# Mutating a minibinder against a bacterial MPN domain-containing protein

The surface covered in this work, on a bacterial MPN domain-containing protein, consisted mainly of two helical stretches and the residues just beyond each.

Target sequence: METLYTFSAPVTEHQILEKAVEILESRLVSGNAFTRPNDTKAFLRCKLGEYEREVFGIMLLNNQHQLIEFNELFFGTIDSASVYPREVVKLVLERNASAVIFAHNHPSGDATPSQADRRITERLKDALALVDVRVLDHIVVGSDCVSFAERGWL

Starting sequence of the 64-residue minibinder: MRYELLERDGNIFFLRDKKTGNLRVVVFDPDTGKQYVFEFKKDDTDYKKDKIIAVIKKYLESLR

Structure prediction before any mutation:
């Protein structure tokens, strides 16, 4: 990193984390979220890692895989009744996204994806295929991150 | 984006296919969890929304 940042006074941990999120978001907006997995994982850890309950989110990407925005779609245990494909399709179309990365956290810290996580990912992938939007990955956030794409599930 | 959202009526999305000009109608059936896609040629797409919905509902009922 060649960019330098200076703080004129002592800062809290929260202020450092807020600045880190700003930097990571800026990299994803100008870069490629799929080919920069460490930046993407770091961003998602900052966004979702502190939640004490499960949160399901979506990174909306343009056709160059640059981040358009990140949305927190659902709070609570993820299953087929809690995440609605039609609402995801609506959001993607309204934001003119060409691709997405899903994310959710496991408050336990164990990032092992569940069978329910895999099922909802496939349902959303099928729904988004109907409108020509690609699901590039699903990242599970715990003490570390697990990528569906790295495991060959996408 | 290839598809432009023209209108949404609940679980039914009306899309313009910008590549072909056709109307693409995507239905998310809440009862079965299945999705259906219907394509209408550009020249046929001056039909009113209500006529298209009626045709789609009749077809889906015939599948039961």

One part of the target site ran from Pro85 to Ser98 and the other from Arg123 to Val133, both mixing nonpolar and charged side chains. All structures and outcomes here were computed, and none was measured.

## Arg8Val

The first design replaced Arg8, in the binder's first strand, with valine. The starting sequence had no reliable placement on the target, so arginine had no assignable contacts. Following Arg8Val, the binder was predicted to bind far more strongly, and this became the parent sequence. Val8 made no consistent target contact, so the benefit may have been indirect, perhaps reflecting valine's preference for strands.

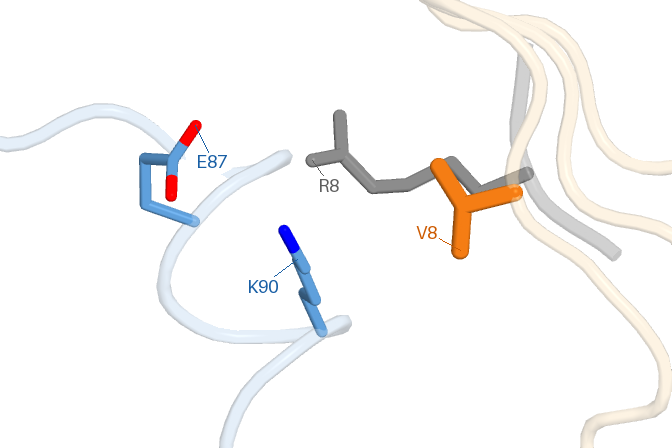
Arg8Val near target Glu87 and Lys90, with the old side chain in gray, the new one in orange and target residues in blue. Throughout, dashed lines are the polar contacts of just the one model drawn; a bond that most other predictions lack is treated as absent in the text.

## Leu5Asn + Phe28Glu

Binder Leu5, in the first strand, rested against target Leu93, while Phe28, in the third, covered target Pro85, Arg86 and Val89. Leu5Asn + Phe28Glu likely disfavored complex formation severely, and the parent sequence was kept. No dependable bound arrangement emerged. Both mutations put polar groups at nonpolar contacts, but their effects could not be separated.

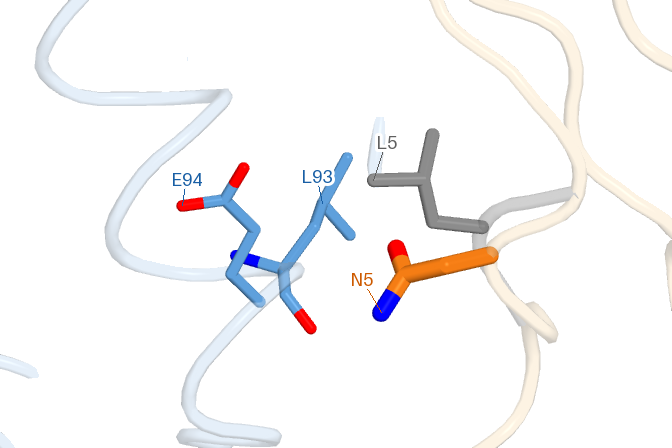
Leu5Asn superimposed on the parent's pose, beside target Leu93 and Glu94.

## Val37Phe

Val37, in the binder's fourth strand, lay against target Leu130. Introducing Val37Phe gave essentially no shift in predicted binding, and it was not adopted. Phe37 still met Leu130, and binder Gln35 gained a contact with target Ala127. The larger side chain apparently fitted without adding much.

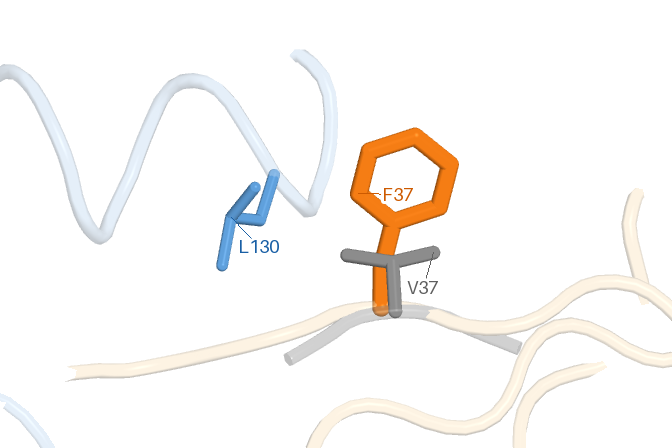
Val37Phe beside target Leu130.

## Val37Ala

This design shortened the same valine, a partner of target Leu130, to alanine. Following Val37Ala, the binder was predicted to bind more strongly, and the mutation joined the parent sequence. Ala37 retained the Leu130 contact, and binder Gln35 again reached target Ala127. Because phenylalanine had produced the same contacts without benefit, they did not explain the gain.

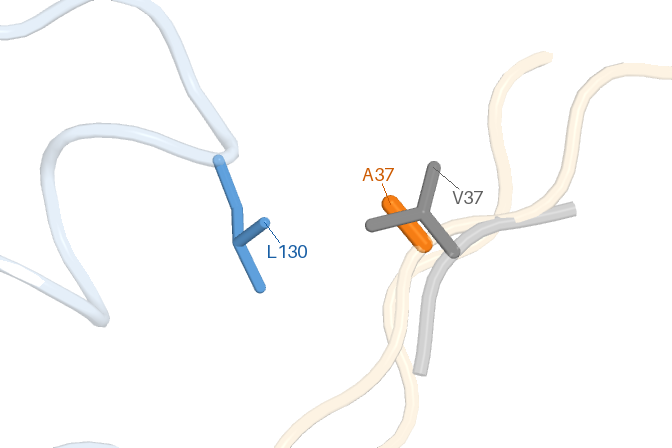
Val37Ala beside target Leu130.

## Asn11Asp

Asn11, in a binder loop, formed a hydrogen bond with target Arg86. Asn11Asp likely favored complex formation, and it was carried forward. Asp11 formed a salt bridge with Arg86, and binder Leu15 came to rest against target Leu93. A carboxylate suits arginine chemically, although this design alone did not establish charge pairing as the cause.

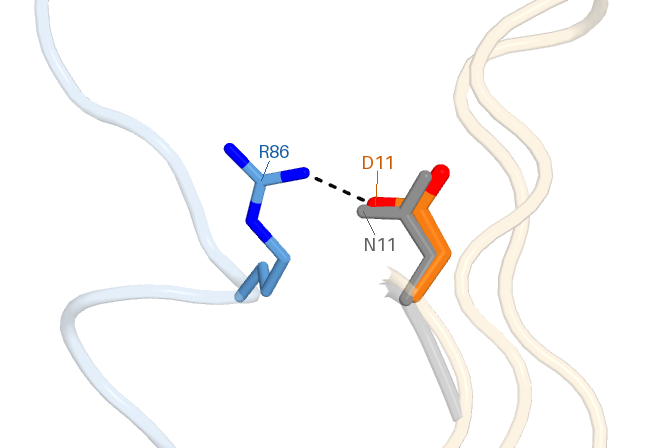
Asn11Asp beside target Arg86.

## Phe28Val

The ring of binder Phe28 lay across target Pro85, Arg86 and Val89. Introducing Phe28Val brought a steep decline in predicted binding, so phenylalanine stayed. The binder could no longer be placed with confidence. Valine is also hydrophobic, but was probably too short to cover this patch of helix.

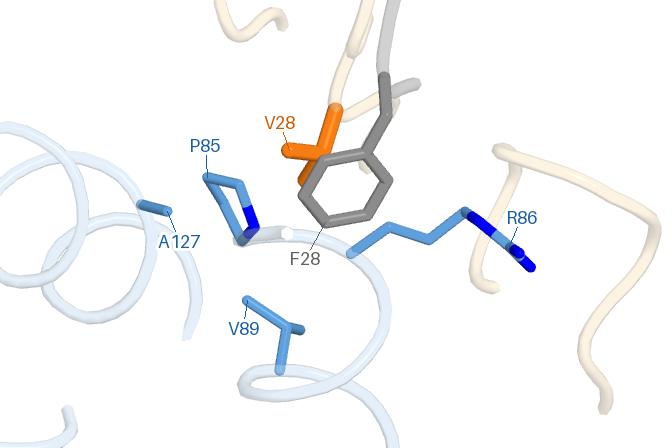
Phe28Val with target Pro85, Arg86, Val89 and Ala127.

## Ile53Leu

Ile53, in the binder's helix, had no persistent contact with the target. Following Ile53Leu, the binder was expected to bind about as strongly as before, and the parent sequence stood. Leu53 also stayed off the interface, consistent with a conservative exchange away from the site.

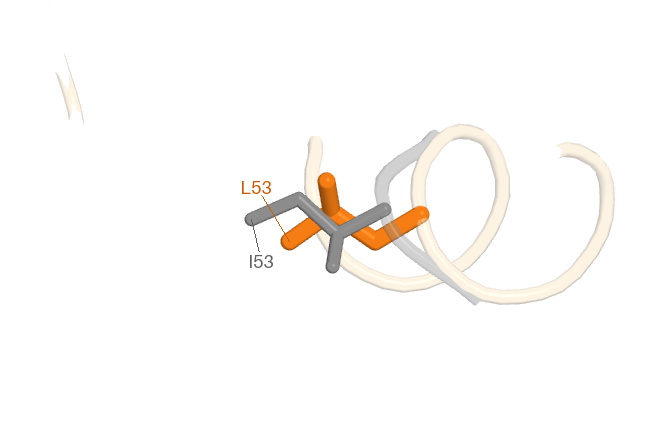
Ile53Leu, with no target residue near enough to draw.

## Met1Ala + Asp11Gln

At the binder's amino terminus, Met1 touched target Leu93, Asn96 and Ala97, while loop residue Asp11 paired with target Arg86. Met1Ala + Asp11Gln likely left complex formation about unchanged, and neither mutation was retained. Ala1 lay against Asn96 and made a backbone hydrogen bond to it, whereas Gln11 only grazed Arg86. The methionine side chain and salt bridge seemed dispensable, though opposing effects could have cancelled.

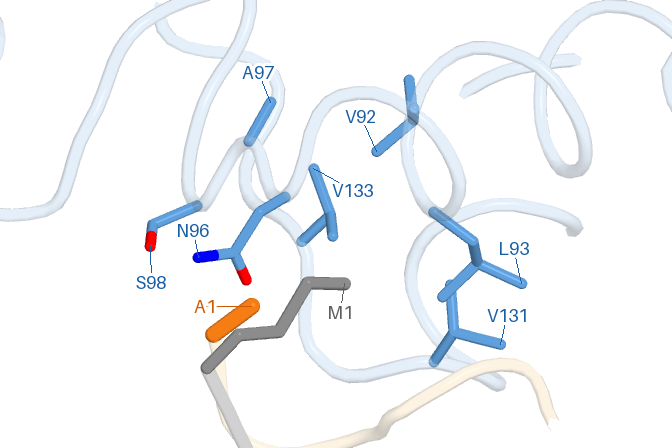
Met1Ala among target residues including Leu93, Asn96, Ala97 and Val133.

## Phe28Asn

Here asparagine replaced the binder's third-strand ring that covered target Pro85, Arg86 and Val89. Following Phe28Asn, modelled binding was far weaker, and the mutation was dropped. Asn28 contacted only Arg86. Together with the valine result, this suggested that the patch needed a broad nonpolar side chain.

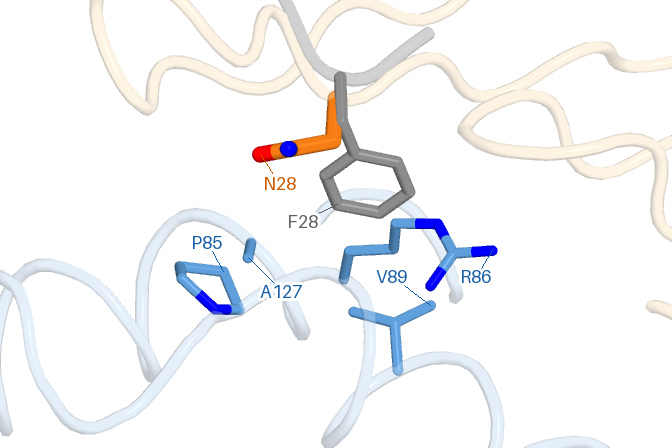
Phe28Asn with target Pro85, Arg86, Val89 and Ala127.

## Asp11Leu

Binder Asp11 supplied the loop's salt bridge to target Arg86. Asp11Leu likely had little effect on complex formation, and aspartate remained. Leu11 scarcely reached Arg86, and binder Leu15 lost its contact with target Leu93. Neither interaction gained with Asn11Asp therefore appeared essential, leaving aspartate's advantage over asparagine unexplained by contacts alone.

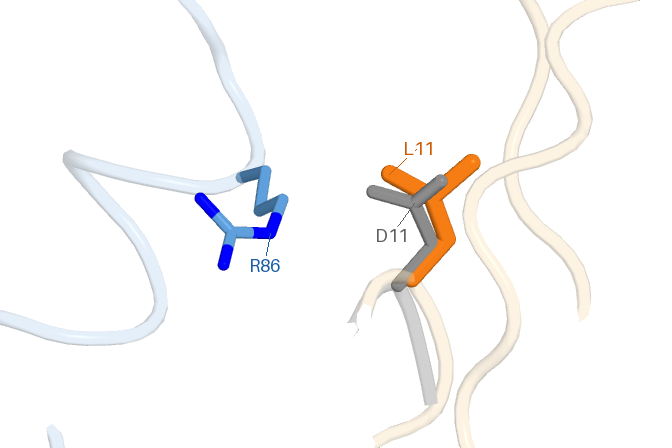
Asp11Leu beside target Arg86.

## Gln35Lys

Gln35, in the binder's fourth strand, sat against target Ala127 and Leu130. Introducing Gln35Lys produced a large decline in computed binding, and it was discarded. Lys35 touched the same residues, so the contacts offered no explanation. A positive charge may have been unwelcome beside this nonpolar patch and nearby target Arg123.

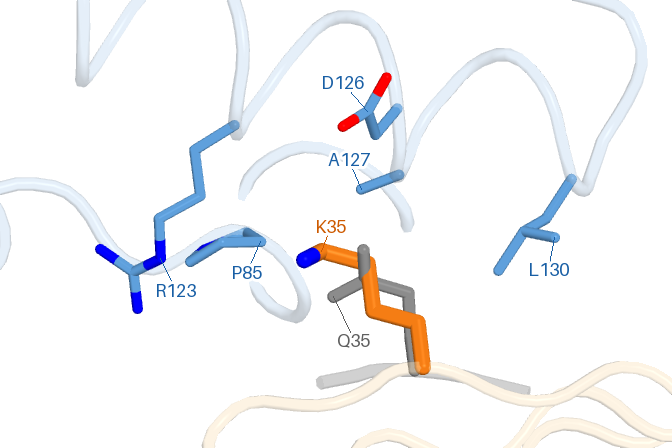
Gln35Lys with target Pro85, Arg123, Asp126, Ala127 and Leu130.

## Leu15Tyr

Leu15, in the binder's second strand, met target Leu93. Following Leu15Tyr, the binder was predicted to bind much more weakly, so leucine was kept. The prediction settled on no reliable complex. Tyrosine's bulkier ring and hydroxyl may not have fitted where the two leucines had met.

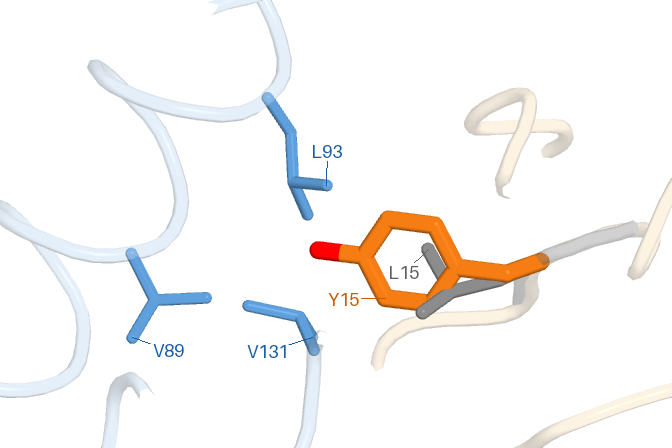
Leu15Tyr superimposed on the parent's pose, with target Val89, Leu93 and Val131.

## Arg24Glu

From the binder's third strand, Arg24 made a hydrogen bond to the backbone of target Leu130. Arg24Glu likely disfavored complex formation strongly, and the parent sequence was unchanged. The binder's position became uncertain. Glutamate reverses the charge and cannot donate a hydrogen bond to a backbone carbonyl, and either difference could have mattered.

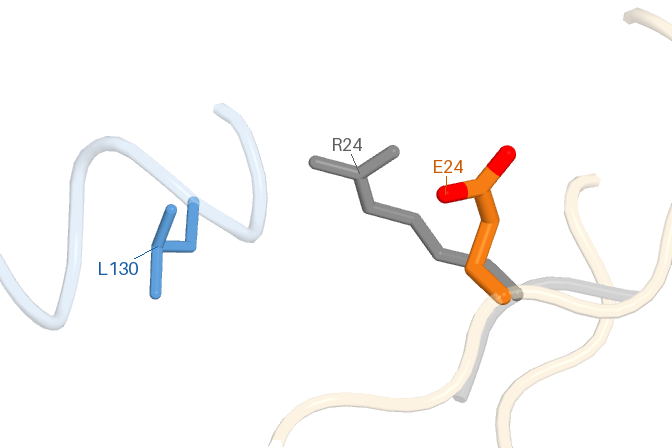
Arg24Glu beside target Leu130.

## Tyr36Ala

Tyr36, in the binder's fourth strand, only brushed target Leu130. Introducing Tyr36Ala led to a decline in predicted binding, and tyrosine was retained. Ala36 was similarly peripheral, so target contacts did not account for the loss. The ring may instead have supported the binder's own fold.

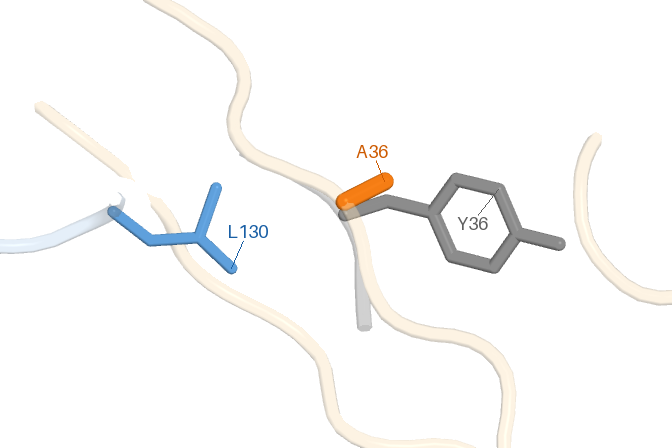
Tyr36Ala near target Leu130.

## Phe13Glu

Phe13, in the binder's second strand, nestled among target Arg86, Val89, Lys90 and Leu93. Following Phe13Glu, the binder was expected to bind far more weakly, and the mutation was set aside. No trustworthy placement remained. Despite their positive charges, Arg86 and Lys90 probably offered this position their hydrocarbon stems, which would suit a ring better than a carboxylate.

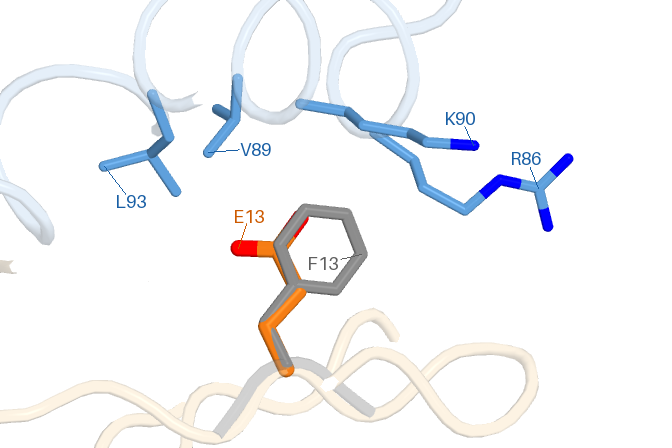
Phe13Glu superimposed on the parent's pose, with target Arg86, Val89, Lys90 and Leu93.

## Thr32Ser + Tyr59Phe

Neither Thr32, in a binder loop, nor Tyr59, in its helix, consistently touched the target. Thr32Ser + Tyr59Phe likely favored complex formation, and both entered the parent sequence. Ser32 and Phe59 also lacked lasting target contacts. An effect on the binder's fold was possible, but neither mutation could be credited individually.

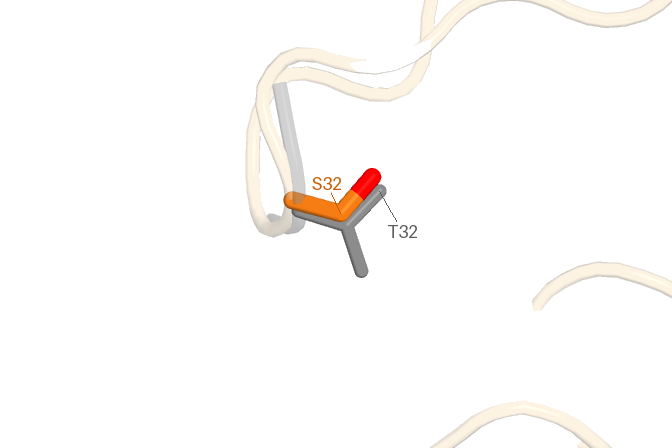
Thr32Ser, with no target residue near enough to draw.

## Arg8Val + Asn11Asp + Thr32Ser + Val37Ala + Tyr59Phe

The best design combined these mutations. It had a confidently modelled interface and was predicted to bind far better than the starting sequence.

Final sequence: MRYELLEVDGDIFFLRDKKTGNLRVVVFDPDSGKQYAFEFKKDDTDYKKDKIIAVIKKFLESLR

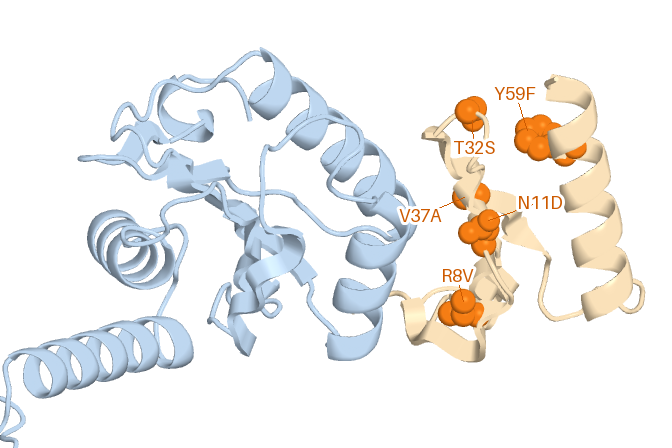
The final complex, with the target in pale blue, the binder in pale orange and side chains differing from the start as orange spheres.

## What this target wants from a binder

The predictions favored a sheet presenting a largely nonpolar face to the target helices. Large hydrophobic rings at binder positions 13 and 28 covered target Pro85, Arg86, Val89, Lys90 and Leu93, with binder Leu5 and Leu15 also meeting Leu93. Around target Leu130, the preferred binder residues were a hydrogen-bonding arginine at 24, a neutral glutamine at 35 and a small alanine at 37. Binder Val26 touched Leu130 too, and Tyr3 met target Val131 and Asp132, but neither was varied.

Binder position 11 tolerated losing its salt bridge. Residues with little or no target contact also mattered: the predictions preferred valine at 8, tyrosine at 36 and the Ser32 and Phe59 pair. They weighed most heavily against smaller or polar replacements for Phe28, glutamate at 13 or 24, lysine at 35 and tyrosine at 15.